Nanobody design against a Penicillium glycan binding protein Y3-like domain-containing protein

Target sequence: MQISHLFTALLAMGLVSATPTEEAQIEERSCSGGKKWGDNRNVAIDHAGRWCSGNGGSEGYRAGQTKYGCYNLQFGNNKAEFWIQRKATTGGSLTSSQCNAYMQEQINNCERGGSGERNGWYFRADVNAGRCS

Starting nanobody, numbered sequentially like the target: QVQLQESGGGLVQPGGSLRLSCAASGSVSHKEFTGWYRQTPGNQRELVATIFHRDGTNYADSLKGRFTISRENAENTVYLQMNSLKPEDTAIYYCKYEKPRSPHKLYDYWGQGTQVTVSS

Structure prediction before any mutation:
């Protein structure tokens, strides 16, 4: 029995997600193979913050919608690519804080990037060779 | 430019199975999302499943366990295996490919659709 759906405890109090079955944060995590974040890890975290704060990663999603961000990294000829998808048949919305938490979870817990899902959301952060288009 | 060609739709009895195929050509990458959506008359297209690379799969919650999306390694073909089909699965199924258009925007390419009909 795996657990995954959740409350984010905020002093704001009204924003925690209910966990109806207390499966808590039912979460499938898949770490990528390939390049490591390496010295770029903190650069990627900073870029995830920018993406999630008014540059595409937060706010409203239509049912099934994917939003994407790409940022060139500091070290090597590498880039960070971010995806969040609303995987439900209904729309949803993410705060900047939720968006950041989702992205940082992948950047910090997967050496080479990765993906996860939670509460009707799919999210991915990858490190790849090359520059953003 | 991406061209998508769906196949595999048809008429099937409740409880039956179908396997849909989406062949993609043009400027495609396994590191871009491909997926299946479906549409009934008078409604918007709804998510069925998506795949990123070989194993970054995502499903509509209500379809998890009955439908499986997969991709062949050497091919630009994505499959949707549909099992335990029910009349409410009757719809036109569309393949979609999402391609980065700029650093923060995706462009959607769609196939022509394939009809799946589940009836007694």
């Amino acid at each position: 029995m795996q657990i995954s759906h959740l409350f984010t405890a905020l002093l704001a109090m009204g924003l925690v997600s209910a966990t109806p079955t207390e499966e808590a944060q039912i979460e499938e995590r898949s770490c990528s193979g390939g390049k490591k974040w390496g010295d770029n890890r903190n650069v990627a975290i900073d870029h995830a913050g920018r993406w999630c704060s008014g540059n595409g990663g937060s706010e409203g999603y239509r049912a099934g919608q994917t939003k994407y961000g790409c940022y060139n990294l500091q070290f090597g000829n590498n880039k960070a690519e971010f995806w969040i998808q609303r995987k439900a048949t209904t729309g949803g919305s993410l705060t900047s804080s939720q968006c950041n938490a989702y992205m940082q979870e992948q950047i910090n817990n997967c050496e080479r990037g990765g993906s996860g899902e939670r509460n009707g959301w799919y999210f991915r952060a990858d490190v790849n060779a090359g520059r953003c288009s | 430019q991406v061209q998508l060609q769906e196949s595999g739709g048809g008429l099937v009895q409740p409880g039956g199975s179908l396997r849909l195929s989406c062949a993609a050509s043009g400027s495609v990458s396994h590191k871009e999302f491909t997926g299946w959506y479906r549409q009934t008359p008078g409604n918007q297209r709804e998510l069925v499943a998506t795949i990123f690379h070989r194993d970054g799969t995502n499903y509509a919650d209500s379809l998890k366990g009955r439908f499986t999306i997969s991709r062949e390694n050497a091919e630009n073909t994505v499959y949707l295996q549909m099992n335990s089909l029910k009349p409410e699965d009757t719809a036109i199924y569309y393949c979609k490919y999402e391609k980065p258009r700029s650093p923060h925007k995706l462009y959607d390419y769609w196939g022509q659709g394939t009809q799946v009909t589940v009836s007694s």

All structures and binding outcomes here were computed, not measured.

Step 1. Phe52Tyr, in the nanobody's CDR2, was predicted to diminish binding. The phenylalanine had packed against target Trp83 and Arg124. Tyrosine kept Arg124, reached target Tyr122 and hydrogen-bonded to Gln85, but gave up Trp83, while binder Arg54 settled against target Ser32. The new contacts apparently did not repay the lost aromatic packing, and the starting design remained the baseline.

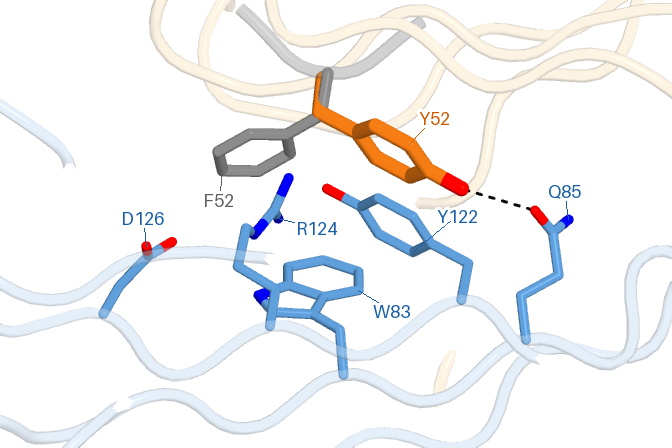
Phe52Tyr beside target Trp83, Gln85, Tyr122 and Arg124, with the old side chain gray, the new one orange and target residues blue. Only one of the repeated predictions is pictured each time, with dashes for its possible hydrogen bonds; the text goes by what most predictions agree on, which may be fewer bonds.

Step 2. With Phe52Tyr + Asp55Asn + Pro103Val, the modelled interface deteriorated sharply, leaving no reliable placement for the nanobody. Asp55 in CDR2 had made no consistent contact, whereas Pro103 in CDR3 had paired its backbone with that of target Cys70 and rested against Ser133. Tyr52 alone had cost less, so the other mutations probably contributed.

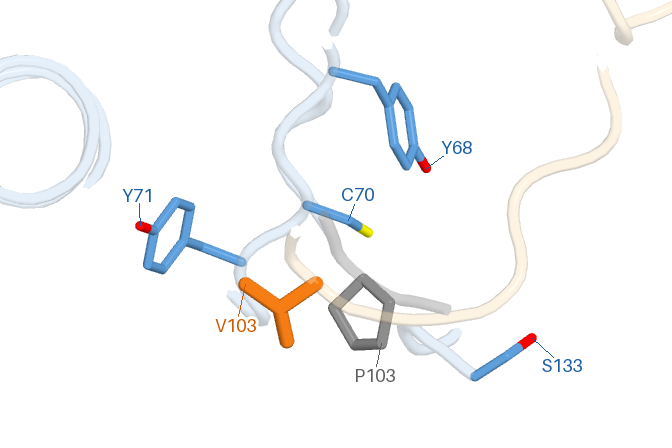
Pro103Val near target Tyr68, Cys70, Tyr71 and Ser133.

Step 3. Asn58Thr, in CDR2, came out ahead in the prediction and became the baseline. Like the asparagine, threonine hydrogen-bonded to target Gln85 and lay against Lys87 and Tyr122, so the contacts did not explain the gain.

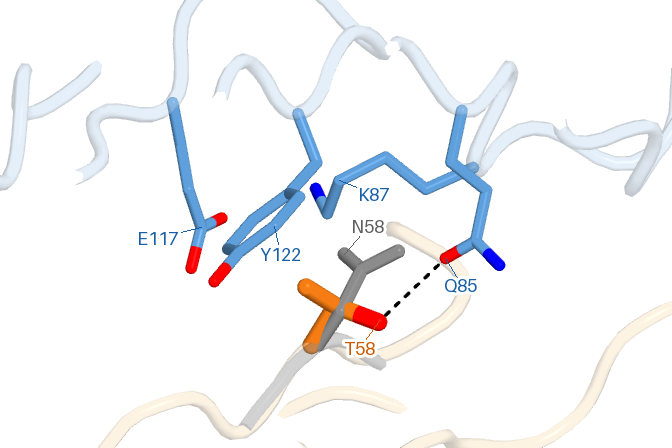
Asn58Thr among target Gln85, Lys87, Glu117 and Tyr122.

Step 4. Phe33Gln + Pro100Asn + Ser102Gly brought a large predicted loss and an uncertain binding mode. Phe33 in CDR1 had packed against target Trp83 and Tyr122. In CDR3, Pro100 had sat on target Tyr68, which Ser102 only grazed. Putting polar amides in place of rings that covered aromatic surface was a plausible cause, though no mutation was isolated.

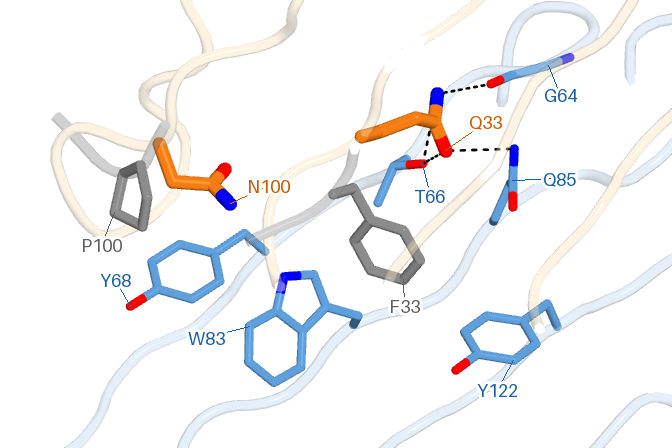
Phe33Gln + Pro100Asn with target Thr66, Tyr68, Trp83 and Tyr122.

Step 5. Lys31His + Phe52Trp + Thr58Ile was predicted to impair binding severely, and no dependable complex emerged. The mutations replaced the CDR1 lysine that hydrogen-bonded to target Asn128, enlarged the ring lying on target Trp83 and Arg124, and removed the hydroxyl beside target Gln85. Crowding, lost hydrogen bonds or both could have been responsible.

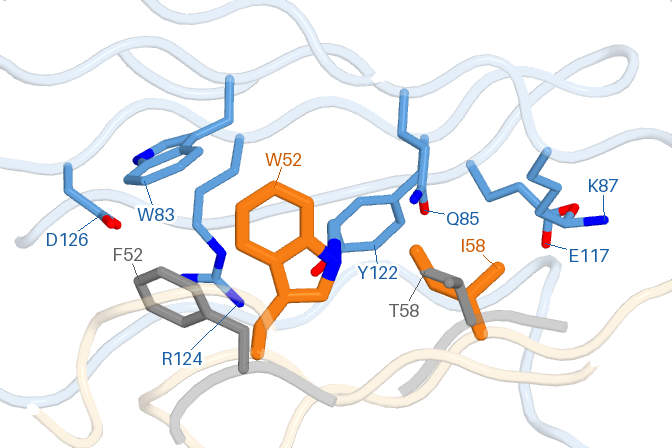
Phe52Trp + Thr58Ile near target Trp83, Gln85, Lys87, Tyr122 and Arg124.

Step 6. Phe33Asp + Phe52Thr + Thr57Ile fell far behind in the prediction, again without a trustworthy pose. Thr57 in CDR2 had merely brushed target Glu117 and Tyr122, but the phenylalanines had together covered target Trp83, Tyr122 and Arg124. Short polar replacements would probably have left that patch bare, with an awkward charge beside its aromatic rings.

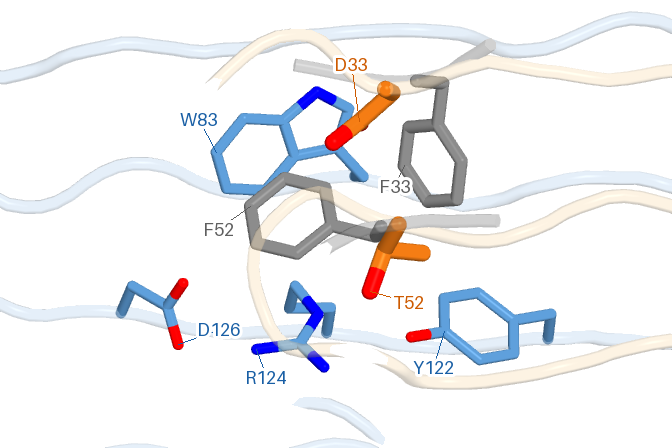
Phe33Asp + Phe52Thr, superimposed on the earlier design's pose, with target Trp83, Tyr122, Arg124 and Asp126.

Step 7. Phe52Leu + Pro103Met + His104Phe gave a predicted loss. Leucine still packed on target Trp83 and Arg124, and methionine kept the backbone bond to target Cys70 but lost Ser133. In CDR3, Phe104 extended the histidine's packing on target Gly69 and Tyr71 to Trp51 and Asn55, and Leu106 reached target Trp83. The wider contact may have been outweighed by a poorer fit at 52 or 103.

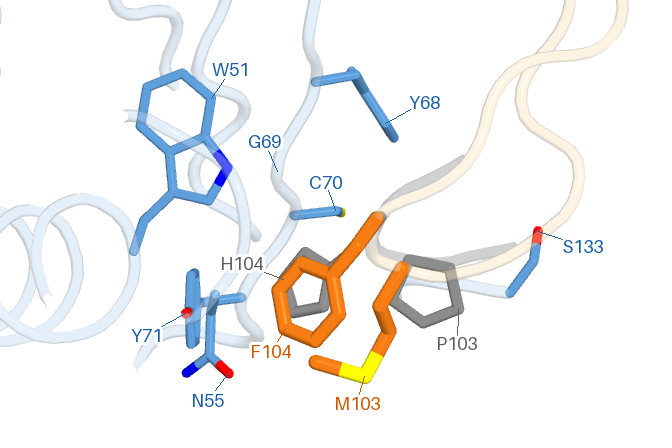
Pro103Met + His104Phe with target Trp51, Asn55, Gly69, Cys70, Tyr71 and Ser133.

Step 8. Lys31Ser was predicted to diminish binding. The lysine's hydrogen bond to target Asn128 gave way to a glancing contact with target Trp83. Binder Leu106 gained packing on that tryptophan, but Thr58 lost its bond to target Gln85. In this background, the missing hydrogen bonds seemed to matter more.

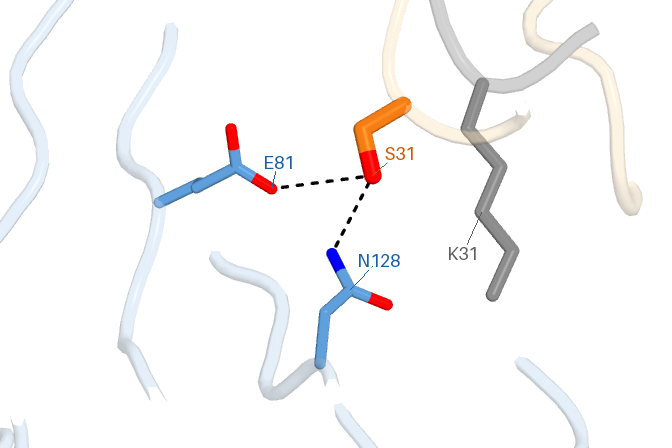
Lys31Ser near target Glu81 and Asn128.

Step 9. The modelled interface improved with Tyr59Asp + Pro103Ser + His104Phe, and all three entered the baseline. In CDR2, Asp59 exchanged a backbone hydrogen bond to target Lys87 for packing and a salt bridge, despite sitting near the like charge of target Glu117. Ser103 kept the Cys70 pairing and hydrogen-bonded to the backbone of target Ser133, while Phe104 added target Trp51 to Gly69 and Tyr71. Elsewhere, binder Thr50 and Thr57 bonded to target Lys87 and Asp55 formed a salt bridge with target Arg124, although Thr58 let go of Gln85 and Tyr122. Better charge pairing and aromatic packing may both have helped, but no single mutation could be credited.

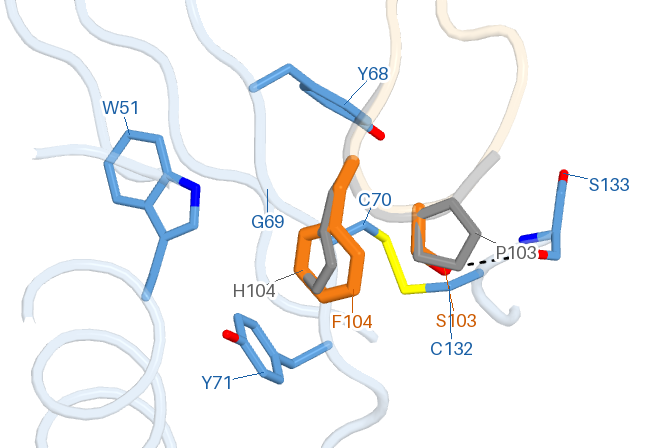
Pro103Ser + His104Phe beside target Trp51, Gly69, Cys70, Tyr71 and Ser133.

Step 10. Ser103Leu came out behind in the prediction. The backbone bond to target Cys70 survived, but the hydrogen bond to target Ser133 was traded for packing on Cys132. A purely hydrophobic side chain perhaps suited this spot at the target's C-terminus less well.

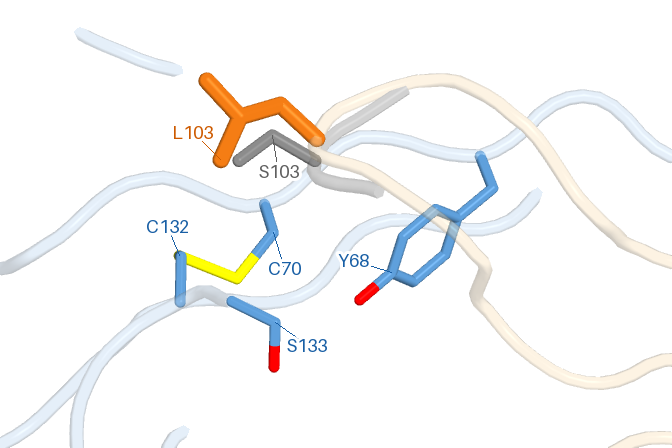
Ser103Leu near target Tyr68, Cys70, Cys132 and Ser133.

Step 11. Asp55Ser was predicted to impair binding. The aspartate had hydrogen-bonded to target Ser115 and formed a salt bridge with Arg124, whereas serine only skimmed target Ser30 and Arg124. This suggested that the carboxylate had become useful, since a hydroxyl could not balance the arginine's charge.

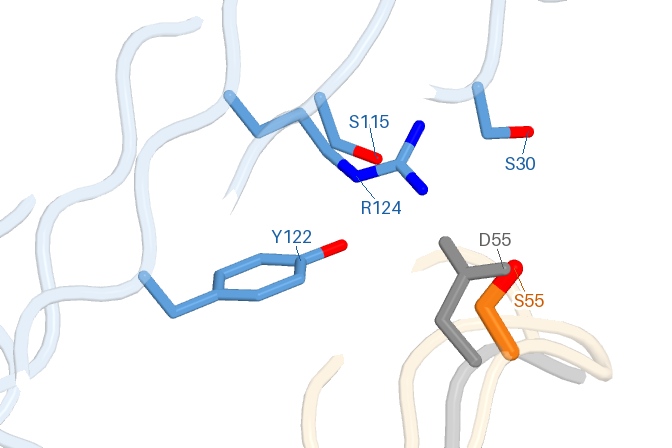
Asp55Ser with target Ser30, Ser115, Tyr122 and Arg124.

Step 12. Lys31Ser + Ser102Gly + Ser103Arg was predicted to boost binding and became the baseline. Ser31 gave up target Asn128 and packed on Trp83, while Gly102, like the serine before it, hardly engaged target Tyr68 and Ser133. Arg103 retained the Cys70 backbone bond and swapped the Ser133 hydrogen bond for packing on target Cys132. Binder Arg54 gained a salt bridge with target Asp126, though close to the like charge of Arg124. Meanwhile, Thr50 and Thr57 lost their bonds to target Lys87, and Asp59 no longer packed on it. Ser31 alone had been unfavorable in an earlier background, and Leu103 had reached Cys132 without benefit, so the gain may have depended on the combination and the new salt bridge.

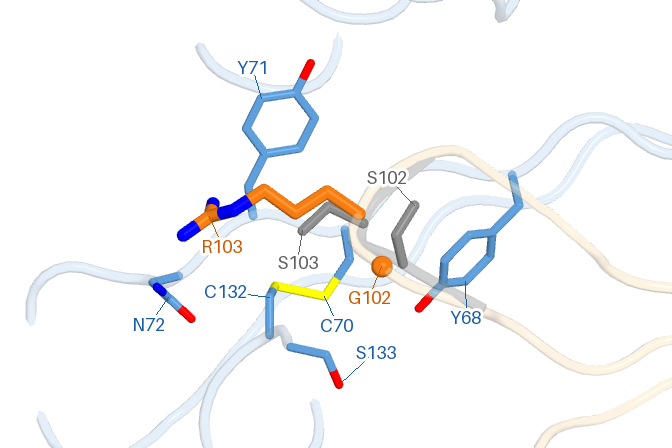
Ser102Gly + Ser103Arg near target Tyr68, Cys70, Cys132 and Ser133.

Step 13. His53Ser + Asp55Gly + Asp59Tyr, all in CDR2, produced a large predicted loss. Neither residue at 53 made a lasting contact. Gly55 forfeited the aspartate's hydrogen bond to target Tyr122 and its salt bridge with Arg124. Tyr59 restored a backbone bond to target Lys87, where Asp59 had by then lost its hold. Binder Asp61 also paired with Lys87 and Thr58 packed on target Tyr122, while Thr50 lost its packing on target Gln85. Given step 11, losing Asp55 was the likeliest cause.

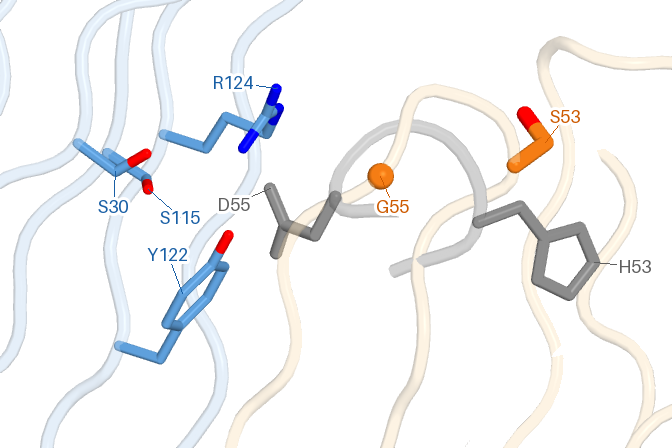
His53Ser + Asp55Gly near target Ser30, Ser115, Tyr122 and Arg124.

Step 14. Arg54Gly, in CDR2, made the modelled interface deteriorate markedly. The salt bridge with target Asp126 vanished, the nanobody shifted, and Phe104 lost its packing on target Asn55. The arginine's attraction to Asp126 had apparently outweighed any repulsion from target Arg124, although glycine may also have loosened the loop.

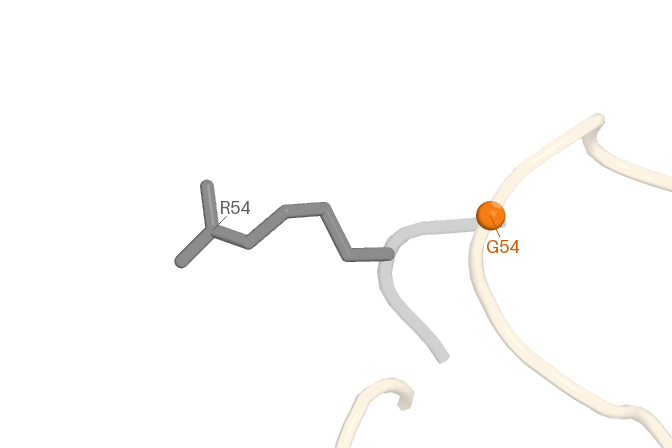
Arg54Gly, with the old binder overlaid on the new pose and no target residue close enough to draw.

Step 15. Asp55Gly came out far behind in the prediction. The bonds to target Tyr122 and Arg124 disappeared, the pose moved, and binder Phe33 and Thr50 both stopped packing on target Gln85. This mutation alone could therefore account for a loss like that of step 13. Glycine cost more than serine had in the previous baseline, perhaps because it also added flexibility.

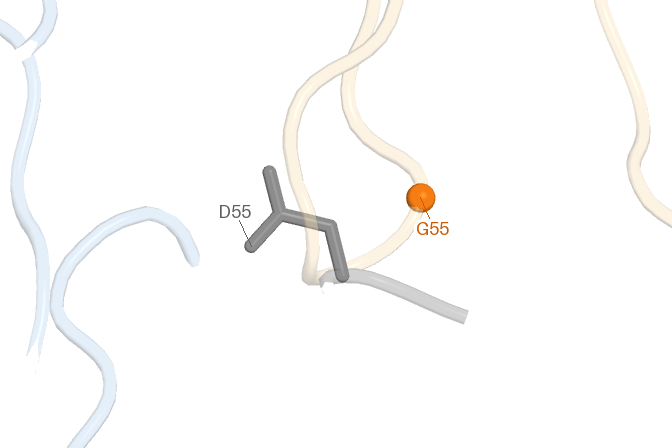
Asp55Gly, with the old binder superimposed on the new pose and no target residue near enough to show.

The best design was that of step 12, carrying Lys31Ser + Asn58Thr + Tyr59Asp + Ser102Gly + Pro103Arg + His104Phe relative to the start. It came out far ahead of the starting nanobody in the prediction, with a confidently modelled interface.

Final sequence: QVQLQESGGGLVQPGGSLRLSCAASGSVSHSEFTGWYRQTPGNQRELVATIFHRDGTTDADSLKGRFTISRENAENTVYLQMNSLKPEDTAIYYCKYEKPRGRFKLYDYWGQGTQVTVSS

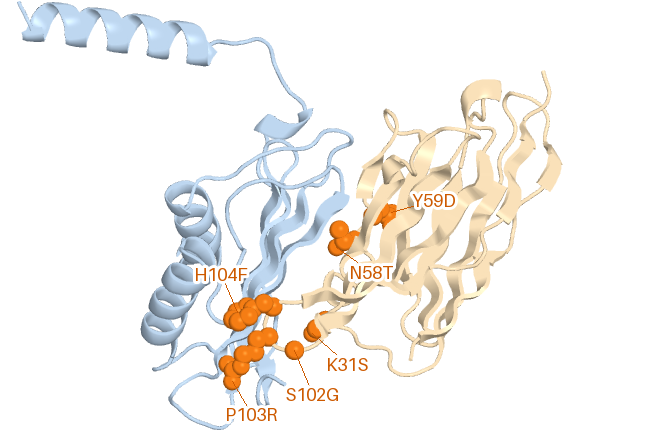
The whole final complex, with the target pale blue, the binder pale orange and side chains that differ from the start as orange spheres.

Against this target, the predictions favored phenylalanines at binder positions 33 and 52, covering the strand surface around target Trp83 and Tyr122. Beside them, they favored complementary charges, with binder Arg54 facing target Asp126 and binder Asp55 facing target Arg124. Threonine was preferred to asparagine at 58, for reasons the contacts left open.

In CDR3, the favored arrangement paired the backbone at 103 with target Cys70, with serine or arginine there in the improved combinations. Phe104 lay against target Trp51 and Tyr71, though its benefit was never isolated, and Pro100 and Leu106 covered target Tyr68. Hydrogen bonds from binder Tyr37, Thr50 and Glu98 to the target's Gly64 backbone, Gln85 and Thr66, respectively, persisted but were never tested, as did Leu47's packing on target Lys87.

The predictions disfavored glycine at 54 or 55, serine at 55, tyrosine at 52 and leucine at 103. Every combination that replaced Phe33 or Phe52 also fell behind, so those rings and the neighboring charged pair were the features the models most supported keeping.